The target is a bacterial RNA-binding S4 domain-containing protein.

Target sequence: MNFTIEGEWIELCQLLKACNLCESGGAAKTLIQGGLVLVDGSVEQRRRKKIYPGQTVLCKDICITTK

Starting antibody Fv, numbered sequentially along each chain: VH: QVQLQESGPGLVKPSETLSLTCTVSGGSISSDDYTWGWIRQPPGKGLEWIGSIVGLEIPFYNPSLKSRVTISVDTSKNQFSLKMNSMTAADTAVYYCARSKNGNDDDPEDNYGIPFDYWGQGTLVTVSS VL: QSALTQPPSVSGAPGQRVAISCTGSSANIGAGNYVHWYQQLPRTAPKLLIYGASNRASGVPDRFSGSQSGTSASLVITGLQPEDEADYFCQSLDARTDAIVFGTGTKVTVL

The predicted pose of the binder on its target:
């Protein structure tokens, strides 16, 4: 799925919520800290990691392409 | 301190559904800071992860078991449960429930994935004709 | 799912050093996923021993240490004691399937 970033970047945990992969910030945090989220093919565990346009986020078979 | 206790039948007939419950005491399951998991161990063999539920919302399952496994949470009873359909003799094992806590928000370098820090004592489930 | 590979058994005399390898792949340990270690005494539940490759869980003696590099991890027990006779399992996450994977297990025998 595609996601348009409104500013220069979005925090990874906010991206997961905005794409409806989870409803709460706590669930988003737990997913990320658990190592269940890939950013550009690598495990990312920092919930406040800045995601820029042109990146790929993978979680639970859902692929998010940012622009 | 947090304690986990498995409960359910010790004997299941082939093709029937296993239903197990893990009761949490000394802490609350209502927090979305945890991952709650089910792990099994056939007698004399190693550990096999069955599935987990992350942040009360997101279930993840072992791909080899996914088609017949459901994990659910009942926060009002401070419990989470495992249902496994179509049981066979190969499913005879000790079944454990377990917990993993989130990393530390104050130090992002302390995020270590999903180490299970609390385990139930285990319950033997035998599948026998 | 693939298991992480461990030697089936290792042994040592009291006071000696033993090491247990945990060999994974680019999909789990090599993808940057941490390795955790569990001790399982006979007929008991596993107990978390090492988490995040090298951090000892509460109450674990400093003679237990862990490390991780590339696609592999290692658990080292120095000053081996009779009570260390147990099964030891490593654990990681498979990044491609999001499956938690355990190692095949290693029996430590104290001679």
């Amino acid at each position: 799925m595609n996601f348009t970033i409104e500013g220069e970047w979005i925090e990874l945990c906010q991206l997961l919520k905005a794409c409806n992969l989870c409803e709460s910030g706590g669930a988003a945090k737990t997913l990320i800290q658990g190592g269940l989220v890939l950013v550009d093919g690598s495990v990312e565990q920092r919930r406040r990691k800045k995601i820029y346009p042109g990146q790929t986020v993978l979680c639970k078979d859902i692929c998010i392409t940012t622009k | 301190q947090v304690q986990l206790q498995e409960s359910g039948p010790g004997l299941v007939k082939p093709s029937e559904t296993l239903s197990l419950t893990c009761t949490v005491s000394g802490g609350s399951i209502s927090s979305d800071d945890y991952t709650w998991g089910w792990i099994r161990q056939p007698p004399g063999k190693g550990l096999e992860w069955i599935g987990s539920i992350v942040g009360l919302e997101i279930p993840f399952y072992n791909p080899s078991l996914k088609s017949r496994v459901t994990i659910s949470v009942d926060t009002s009873k401070n419990q989470f449960s495992l249902k496994m359909n179509s049981m066979t003799a190969a499913d005879t094992a000790v079944y454990y429930c377990a917990r993993s806590k989130n990393g530390n928000d104050d130090d992002p370098e302390d995020n270590y994935g999903i180490p299970f820090d609390y385990w139930g004592q285990g319950t033997l489930v035998t599948v026998s004709s | 799912q693939s298991a992480l590979t461990q030697p089936p058994s290792v042994s040592g005399a009291p006071g000696q050093r033993v090491a247990i390898s945990c060999t994974g792949s680019s999909a789990n340990i090599g993808a940057g996923n941490y390795v955790h270690w569990y001790q399982q005494l006979p007929r008991t539940a596993p107990k978390l021993l090492i988490y995040g490759a090298s951090n000892r869980a509460s109450g674990v003696p400093d003679r237990f240490s862990g490390s991780q590099s590339g696609t592999s991890a290692s658990l080292v027990i120095t000053g081996l004691q009779p009570e260390d006779e147990a099964d030891y399992f490593c654990q990681s996450l498979d990044a491609r399937t999001d499956a938690i994977v355990f190692g095949t297990g290693t029996k430590v025998t104290v001679l």

All structures and binding outcomes here are computed predictions, not measurements.

## Mutant 1: two CDR-H3 positions

VH Asn102 hydrogen-bonds to target Thr30, and VH Ile114 rests against target Gly34 and Leu36. What does VH Asn102Asp/Ile114Val do?

Result: Predicted binding is reduced, and the starting design remains the parent. No reliable pose emerges to show whether the added charge or the shorter side chain is responsible.

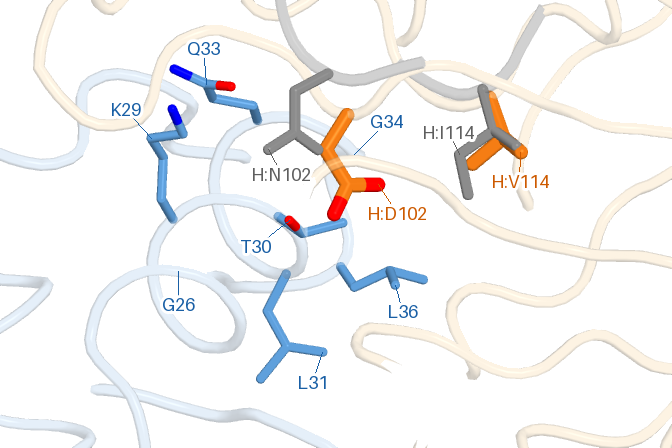
VH Asn102Asp/Ile114Val laid onto the parent's pose, with old side chains gray, new ones orange and target residues, including Thr30, Gly34 and Leu36, blue. Throughout, dashed lines are the polar contacts of just the one model drawn; the text follows the consensus of the predictions, so the two can differ.

## Mutant 2: two asparagines

VH Asn102Phe/Asn111Ser replaces that same partner of target Thr30, along with an asparagine lying against target Gln33 and Gln45. How does it fare?

Result: The mutant is less likely to bind, by the model, and is dropped. Its placement is uncertain, but phenylalanine's inability to hydrogen-bond may contribute.

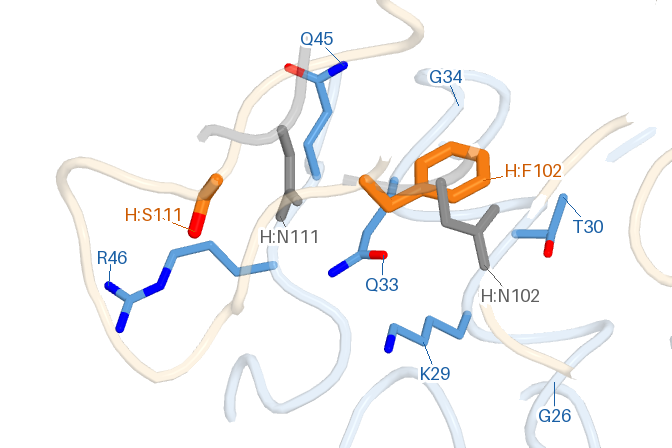
VH Asn102Phe/Asn111Ser with target Thr30, Gln33 and Gln45.

## Mutant 3: hydrophobic side chains

In CDR-H2, VH Glu57 hydrogen-bonds to the target backbone at Glu23 and Ser24, while VH Pro108 in CDR-H3 contacts target Arg46. What follows from VH Glu57Leu/Pro108Trp?

Result: The pair is expected to hurt, so the parent stays. There is no dependable structure, though leucine's lack of hydrogen-bond acceptors and tryptophan's bulk are both possible causes.

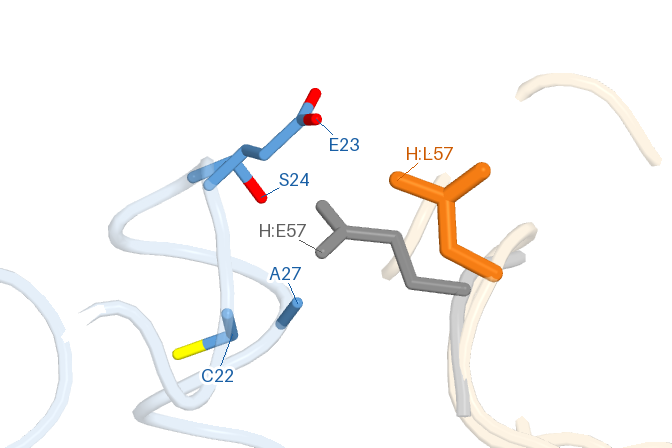
VH Glu57Leu laid onto the parent's pose, near target Glu23, Ser24 and Ala27.

## Mutant 4: two aromatic rings

VH Phe60 lies against target Leu31, Leu36 and Lys60, whereas VL Tyr34 in CDR-L1 only grazes target Gln45. What happens with VH Phe60Gln/VL Tyr34Ser?

Result: Predicted binding falls, and neither substitution is kept. The model cannot place the antibody with confidence; losing the ring that covers two target leucines is a plausible cost.

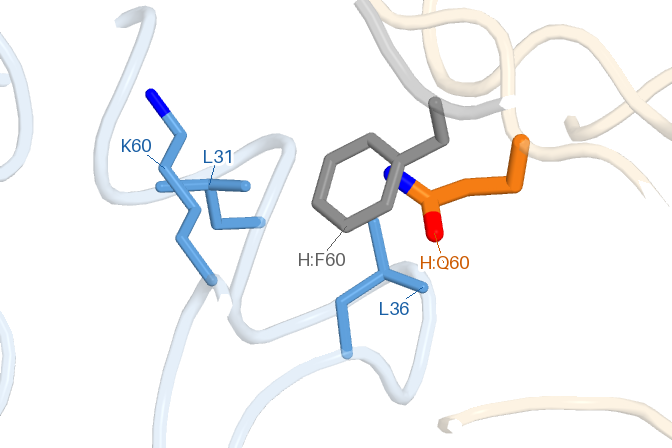
VH Phe60Gln with target Leu31, Leu36 and Lys60.

## Mutant 5: CDR-H3 and CDR-L3

VH Asn111 hydrogen-bonds to the backbone of target Gln45, and VL Asp98 sits against target Leu36. What about VH Asn111Ser/VL Asp98Gln?

Result: Predicted binding is improved, and this becomes the parent. VH Ser111 keeps the contacts with target Gln33 and Gln45, while VL Gln98 hydrogen-bonds to the target backbone at Leu36 and Lys60. The longer, neutral amide may suit this spot, though the substitutions are not tested separately. VH Asp33 loses a salt bridge to target Lys29.

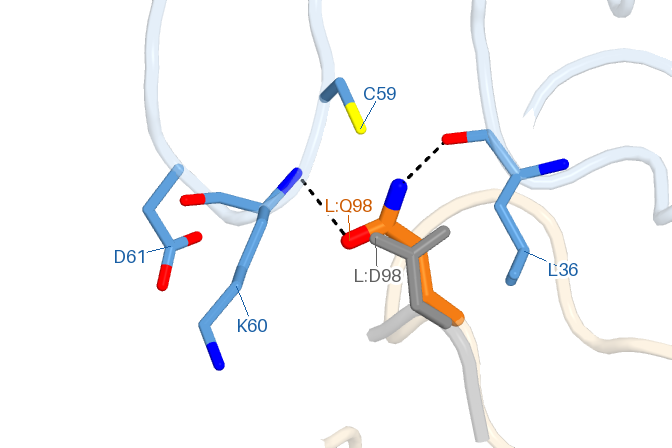
VL Asp98Gln with target Leu36 and Lys60.

## Mutant 6: a CDR-H3 proline

VH Pro108 leans on target Arg46. What does VH Pro108Ser do on its own?

Result: The mutant is more likely to bind, by the model, and is carried forward. Serine makes no lasting target contact, and a backbone hydrogen bond from VH Ser111 to target Gln45 disappears. The contacts do not explain the gain; perhaps proline constrains the loop unfavorably.

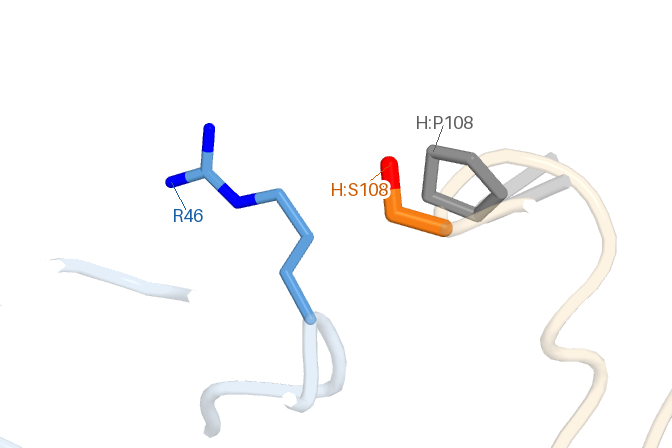
VH Pro108Ser with target Arg46.

## Mutant 7: one methyl group

VH Gly113 and target Gln33 share a hydrogen bond between their backbones. How does the model respond to VH Gly113Ala?

Result: Predicted binding is greatly reduced, and glycine stays. No trustworthy pose is found. This close approach probably leaves no room for a side chain, or needs a backbone shape that favors glycine.

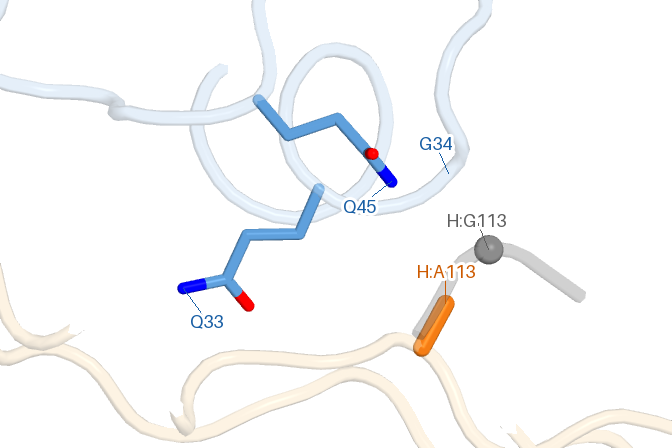
VH Gly113Ala laid onto the parent's pose, near target Gln33, Gly34 and Gln45.

## Mutant 8: CDR-H2 and CDR-L1

VH Ile58 contacts target Leu31, and VL Asn33 just brushes target Gly35 and Val43. Where does VH Ile58Thr/VL Asn33Val lead?

Result: The pair is expected to hurt badly and is set aside. Without a credible pose, one can only suspect that the smaller, more polar threonine covers target Leu31 poorly.

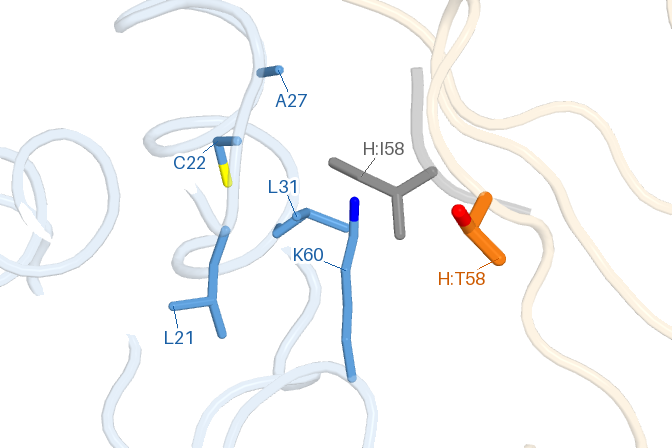
VH Ile58Thr with target Cys22, Leu31 and Lys60.

## Mutant 9: two aspartates

VH Ile58Asp/Gly103Asp changes that same neighbor of target Leu31, plus a glycine in marginal contact with target Gln33. What do two added negative charges do?

Result: The model finds binding far less likely, leaving the parent in place. The pose is unresolved, but burying a carboxylate against leucine would probably be costly.

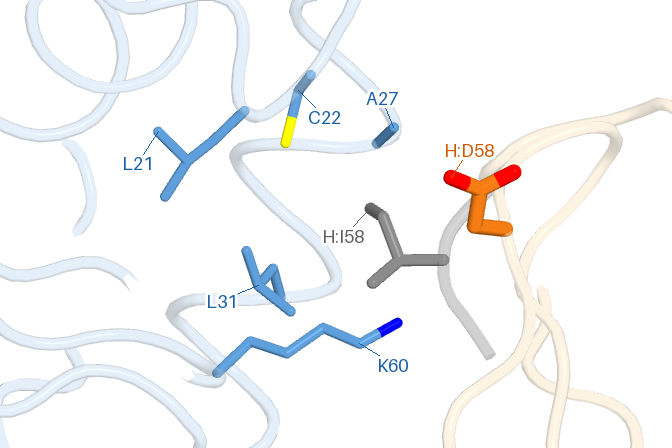
VH Ile58Asp laid onto the parent's pose, near target Cys22, Leu31 and Lys60.

## Mutant 10: two CDR-H2 positions

VH Gly55 scarcely reaches target Ala27 and Thr30, while VH Phe60 covers target Leu31 and Leu36. How does VH Gly55Arg/Phe60Asn compare with the parent?

Result: Predicted binding drops sharply, and the parent stands. No convincing complex is modelled. As in mutant 4, a polar amide replaces the ring, which suggests a need for hydrophobic cover, although arginine could also crowd the interface.

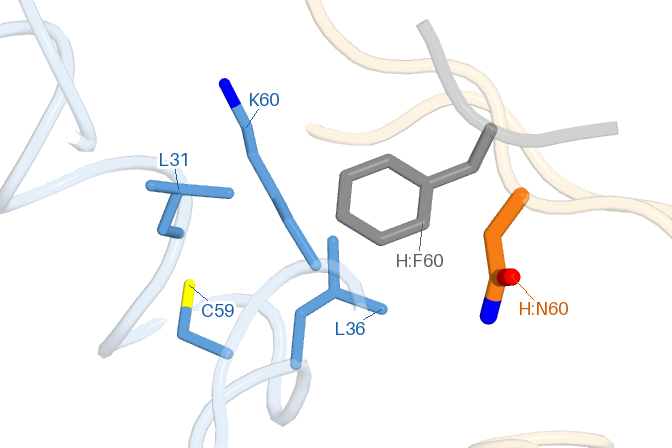
VH Phe60Asn with target Leu31, Leu36 and Lys60.

## Mutant 11: histidine and serine

VH Ser111 lies against target Gln33 and Gln45, and VL Ala95 lightly touches target Leu38 and Val43. What comes of VH Ser111His/VL Ala95Ser?

Result: Predicted binding is greatly improved, giving a new parent. Both positions keep the same partners, so their contacts do not explain the size of the gain; histidine may fill the space by the glutamines better. Elsewhere, VH Asp33 regains its salt bridge to target Lys29, VH Ile58 reaches target Cys22, and VH Asp32 loses a hydrogen bond to target Ser24.

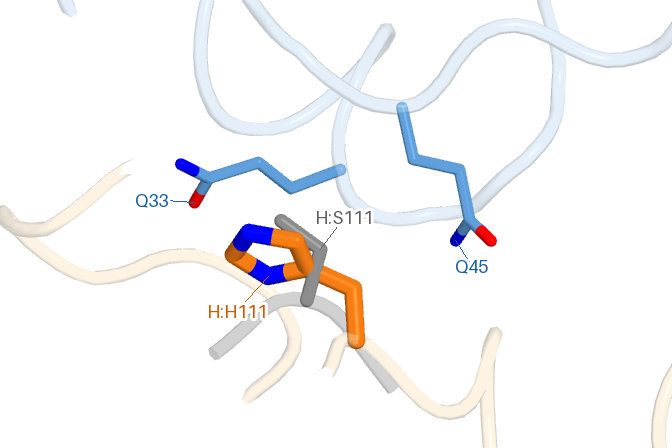
VH Ser111His with target Gln33 and Gln45.

## Mutant 12: two leucines

VH Asn102 now hydrogen-bonds to the backbone of target Thr30, and VH Ile114 still meets target Gly34 and Leu36. What does VH Asn102Leu/Ile114Leu bring?

Result: The mutant is much less likely to bind, by the model, and is discarded. VH Leu114 preserves the packing, but VH Leu102 has no stable partner, making the lost polar contact the likelier cause. Salt bridges also rearrange, with target Lys29 trading VH Asp33 and Asp105 for VH Asp106.

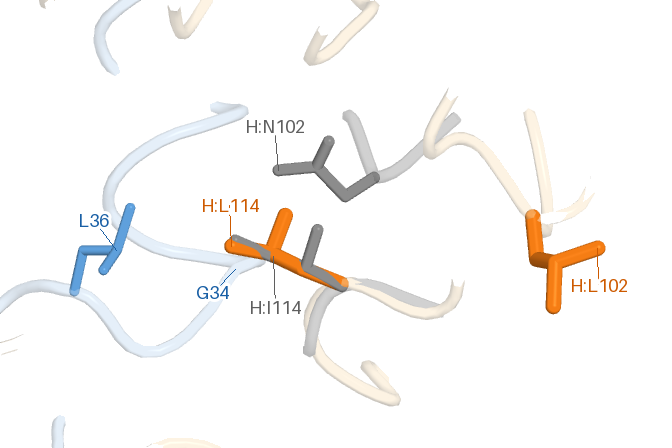
VH Asn102Leu/Ile114Leu near target Gly34 and Leu36, with the parent laid onto the new pose.

## Mutant 13: two hydroxyl groups

VH Glu57 hydrogen-bonds to target Glu23 and Ser24, while VH Ile114 covers target Gly34 and Leu36. What is the effect of VH Glu57Tyr/Ile114Thr?

Result: These substitutions are expected to hurt severely and are not adopted. The pose shifts: VH Tyr57 holds no consistent contact, VH Thr114 moves to target Gly35, and VH Asp32 loses contacts with target Gly26 and Thr30. Either substitution may have removed an anchor.

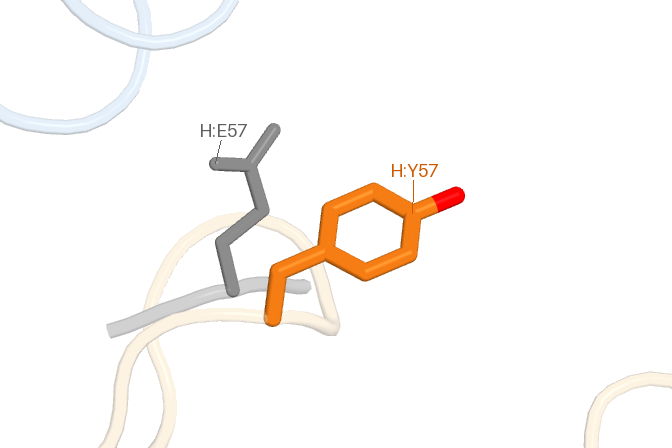
VH Glu57Tyr, with the parent laid onto the new pose and no target residue close enough to draw.

## Mutant 14: CDR-H2 and CDR-H3

The backbone of VH Pro59 hydrogen-bonds to target Lys60, and VH Asn102 contacts target Thr30 and Gly34. How does VH Pro59Gln/Asn102Ser turn out?

Result: Predicted binding is improved, and both substitutions are kept. VH Gln59 retains the backbone bond, while VH Ser102 nestles against target Thr30 and hydrogen-bonds to it. A small hydroxyl side chain may fit this helix well, though either substitution could account for the gain. Among other shifts, VH Asp32 recovers its bond to target Ser24 and VH Asp33 loses its salt bridge.

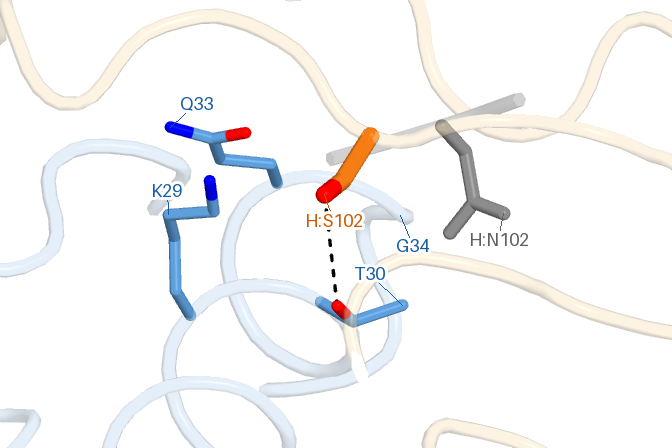
VH Asn102Ser with target Lys29, Thr30 and Gln33.

## Mutant 15: CDR-H1 and CDR-H3

VH Thr35 only skims target Thr30, and VH Gly113 pairs with the backbone of target Gln33. What happens with VH Thr35Asn/Gly113Arg?

Result: Predicted binding is strongly reduced, so the parent is retained. The model settles on no clear pose. Given the alanine result, arginine at VH position 113 is the likelier cause.

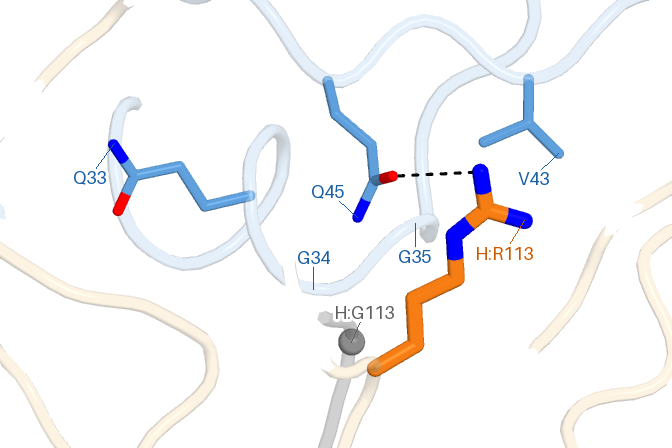
VH Gly113Arg with target Gln33, Gly34 and Gln45.

## What the target wants

The best design is mutant 14, far more likely to bind than the start, by the model. It carries VH Pro59Gln/Asn102Ser/Pro108Ser/Asn111His and VL Ala95Ser/Asp98Gln.

Final sequence: VH: QVQLQESGPGLVKPSETLSLTCTVSGGSISSDDYTWGWIRQPPGKGLEWIGSIVGLEIQFYNPSLKSRVTISVDTSKNQFSLKMNSMTAADTAVYYCARSKSGNDDDSEDHYGIPFDYWGQGTLVTVSS VL: QSALTQPPSVSGAPGQRVAISCTGSSANIGAGNYVHWYQQLPRTAPKLLIYGASNRASGVPDRFSGSQSGTSASLVITGLQPEDEADYFCQSLDSRTQAIVFGTGTKVTVL

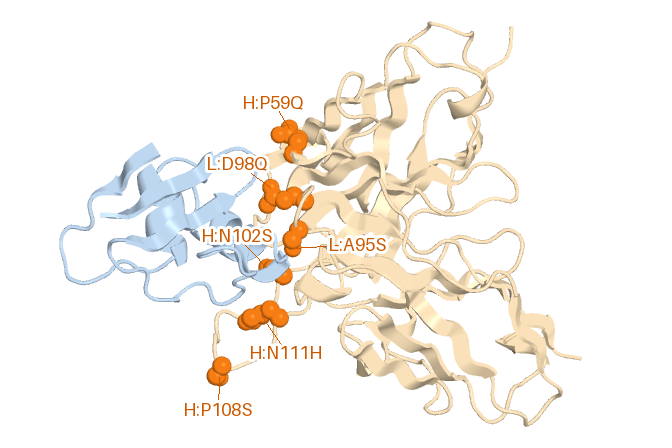
The final complex, with the target pale blue, the binder pale orange and side chains that differ from the start as orange spheres.

The predictions favor hydrophobic cover over target Leu31 and Leu36, supplied by VH Val54, Ile58, Phe60 and Ile114 and VL Leu93. Around it they favor polar partners: VH Asp32 and Glu57 for target Ser24, a small hydrogen-bonding residue at VH 102 for target Thr30, histidine at VH 111 for target Gln33 and Gln45, and glutamine at VL 98 for the target backbone. In the final model, VH Asp105 forms salt bridges with target Lys29 and Arg47, and VH Asp107 lies against target Arg46 and Arg48.

The clearest predicted preferences come from single substitutions: glycine over alanine at VH 113, and serine over proline at VH 108. The paired substitutions argue, less directly, against polar residues at VH 58, 60 and 114, against leucine or tyrosine at VH 57, and against acidic or bulky hydrophobic residues at VH 102.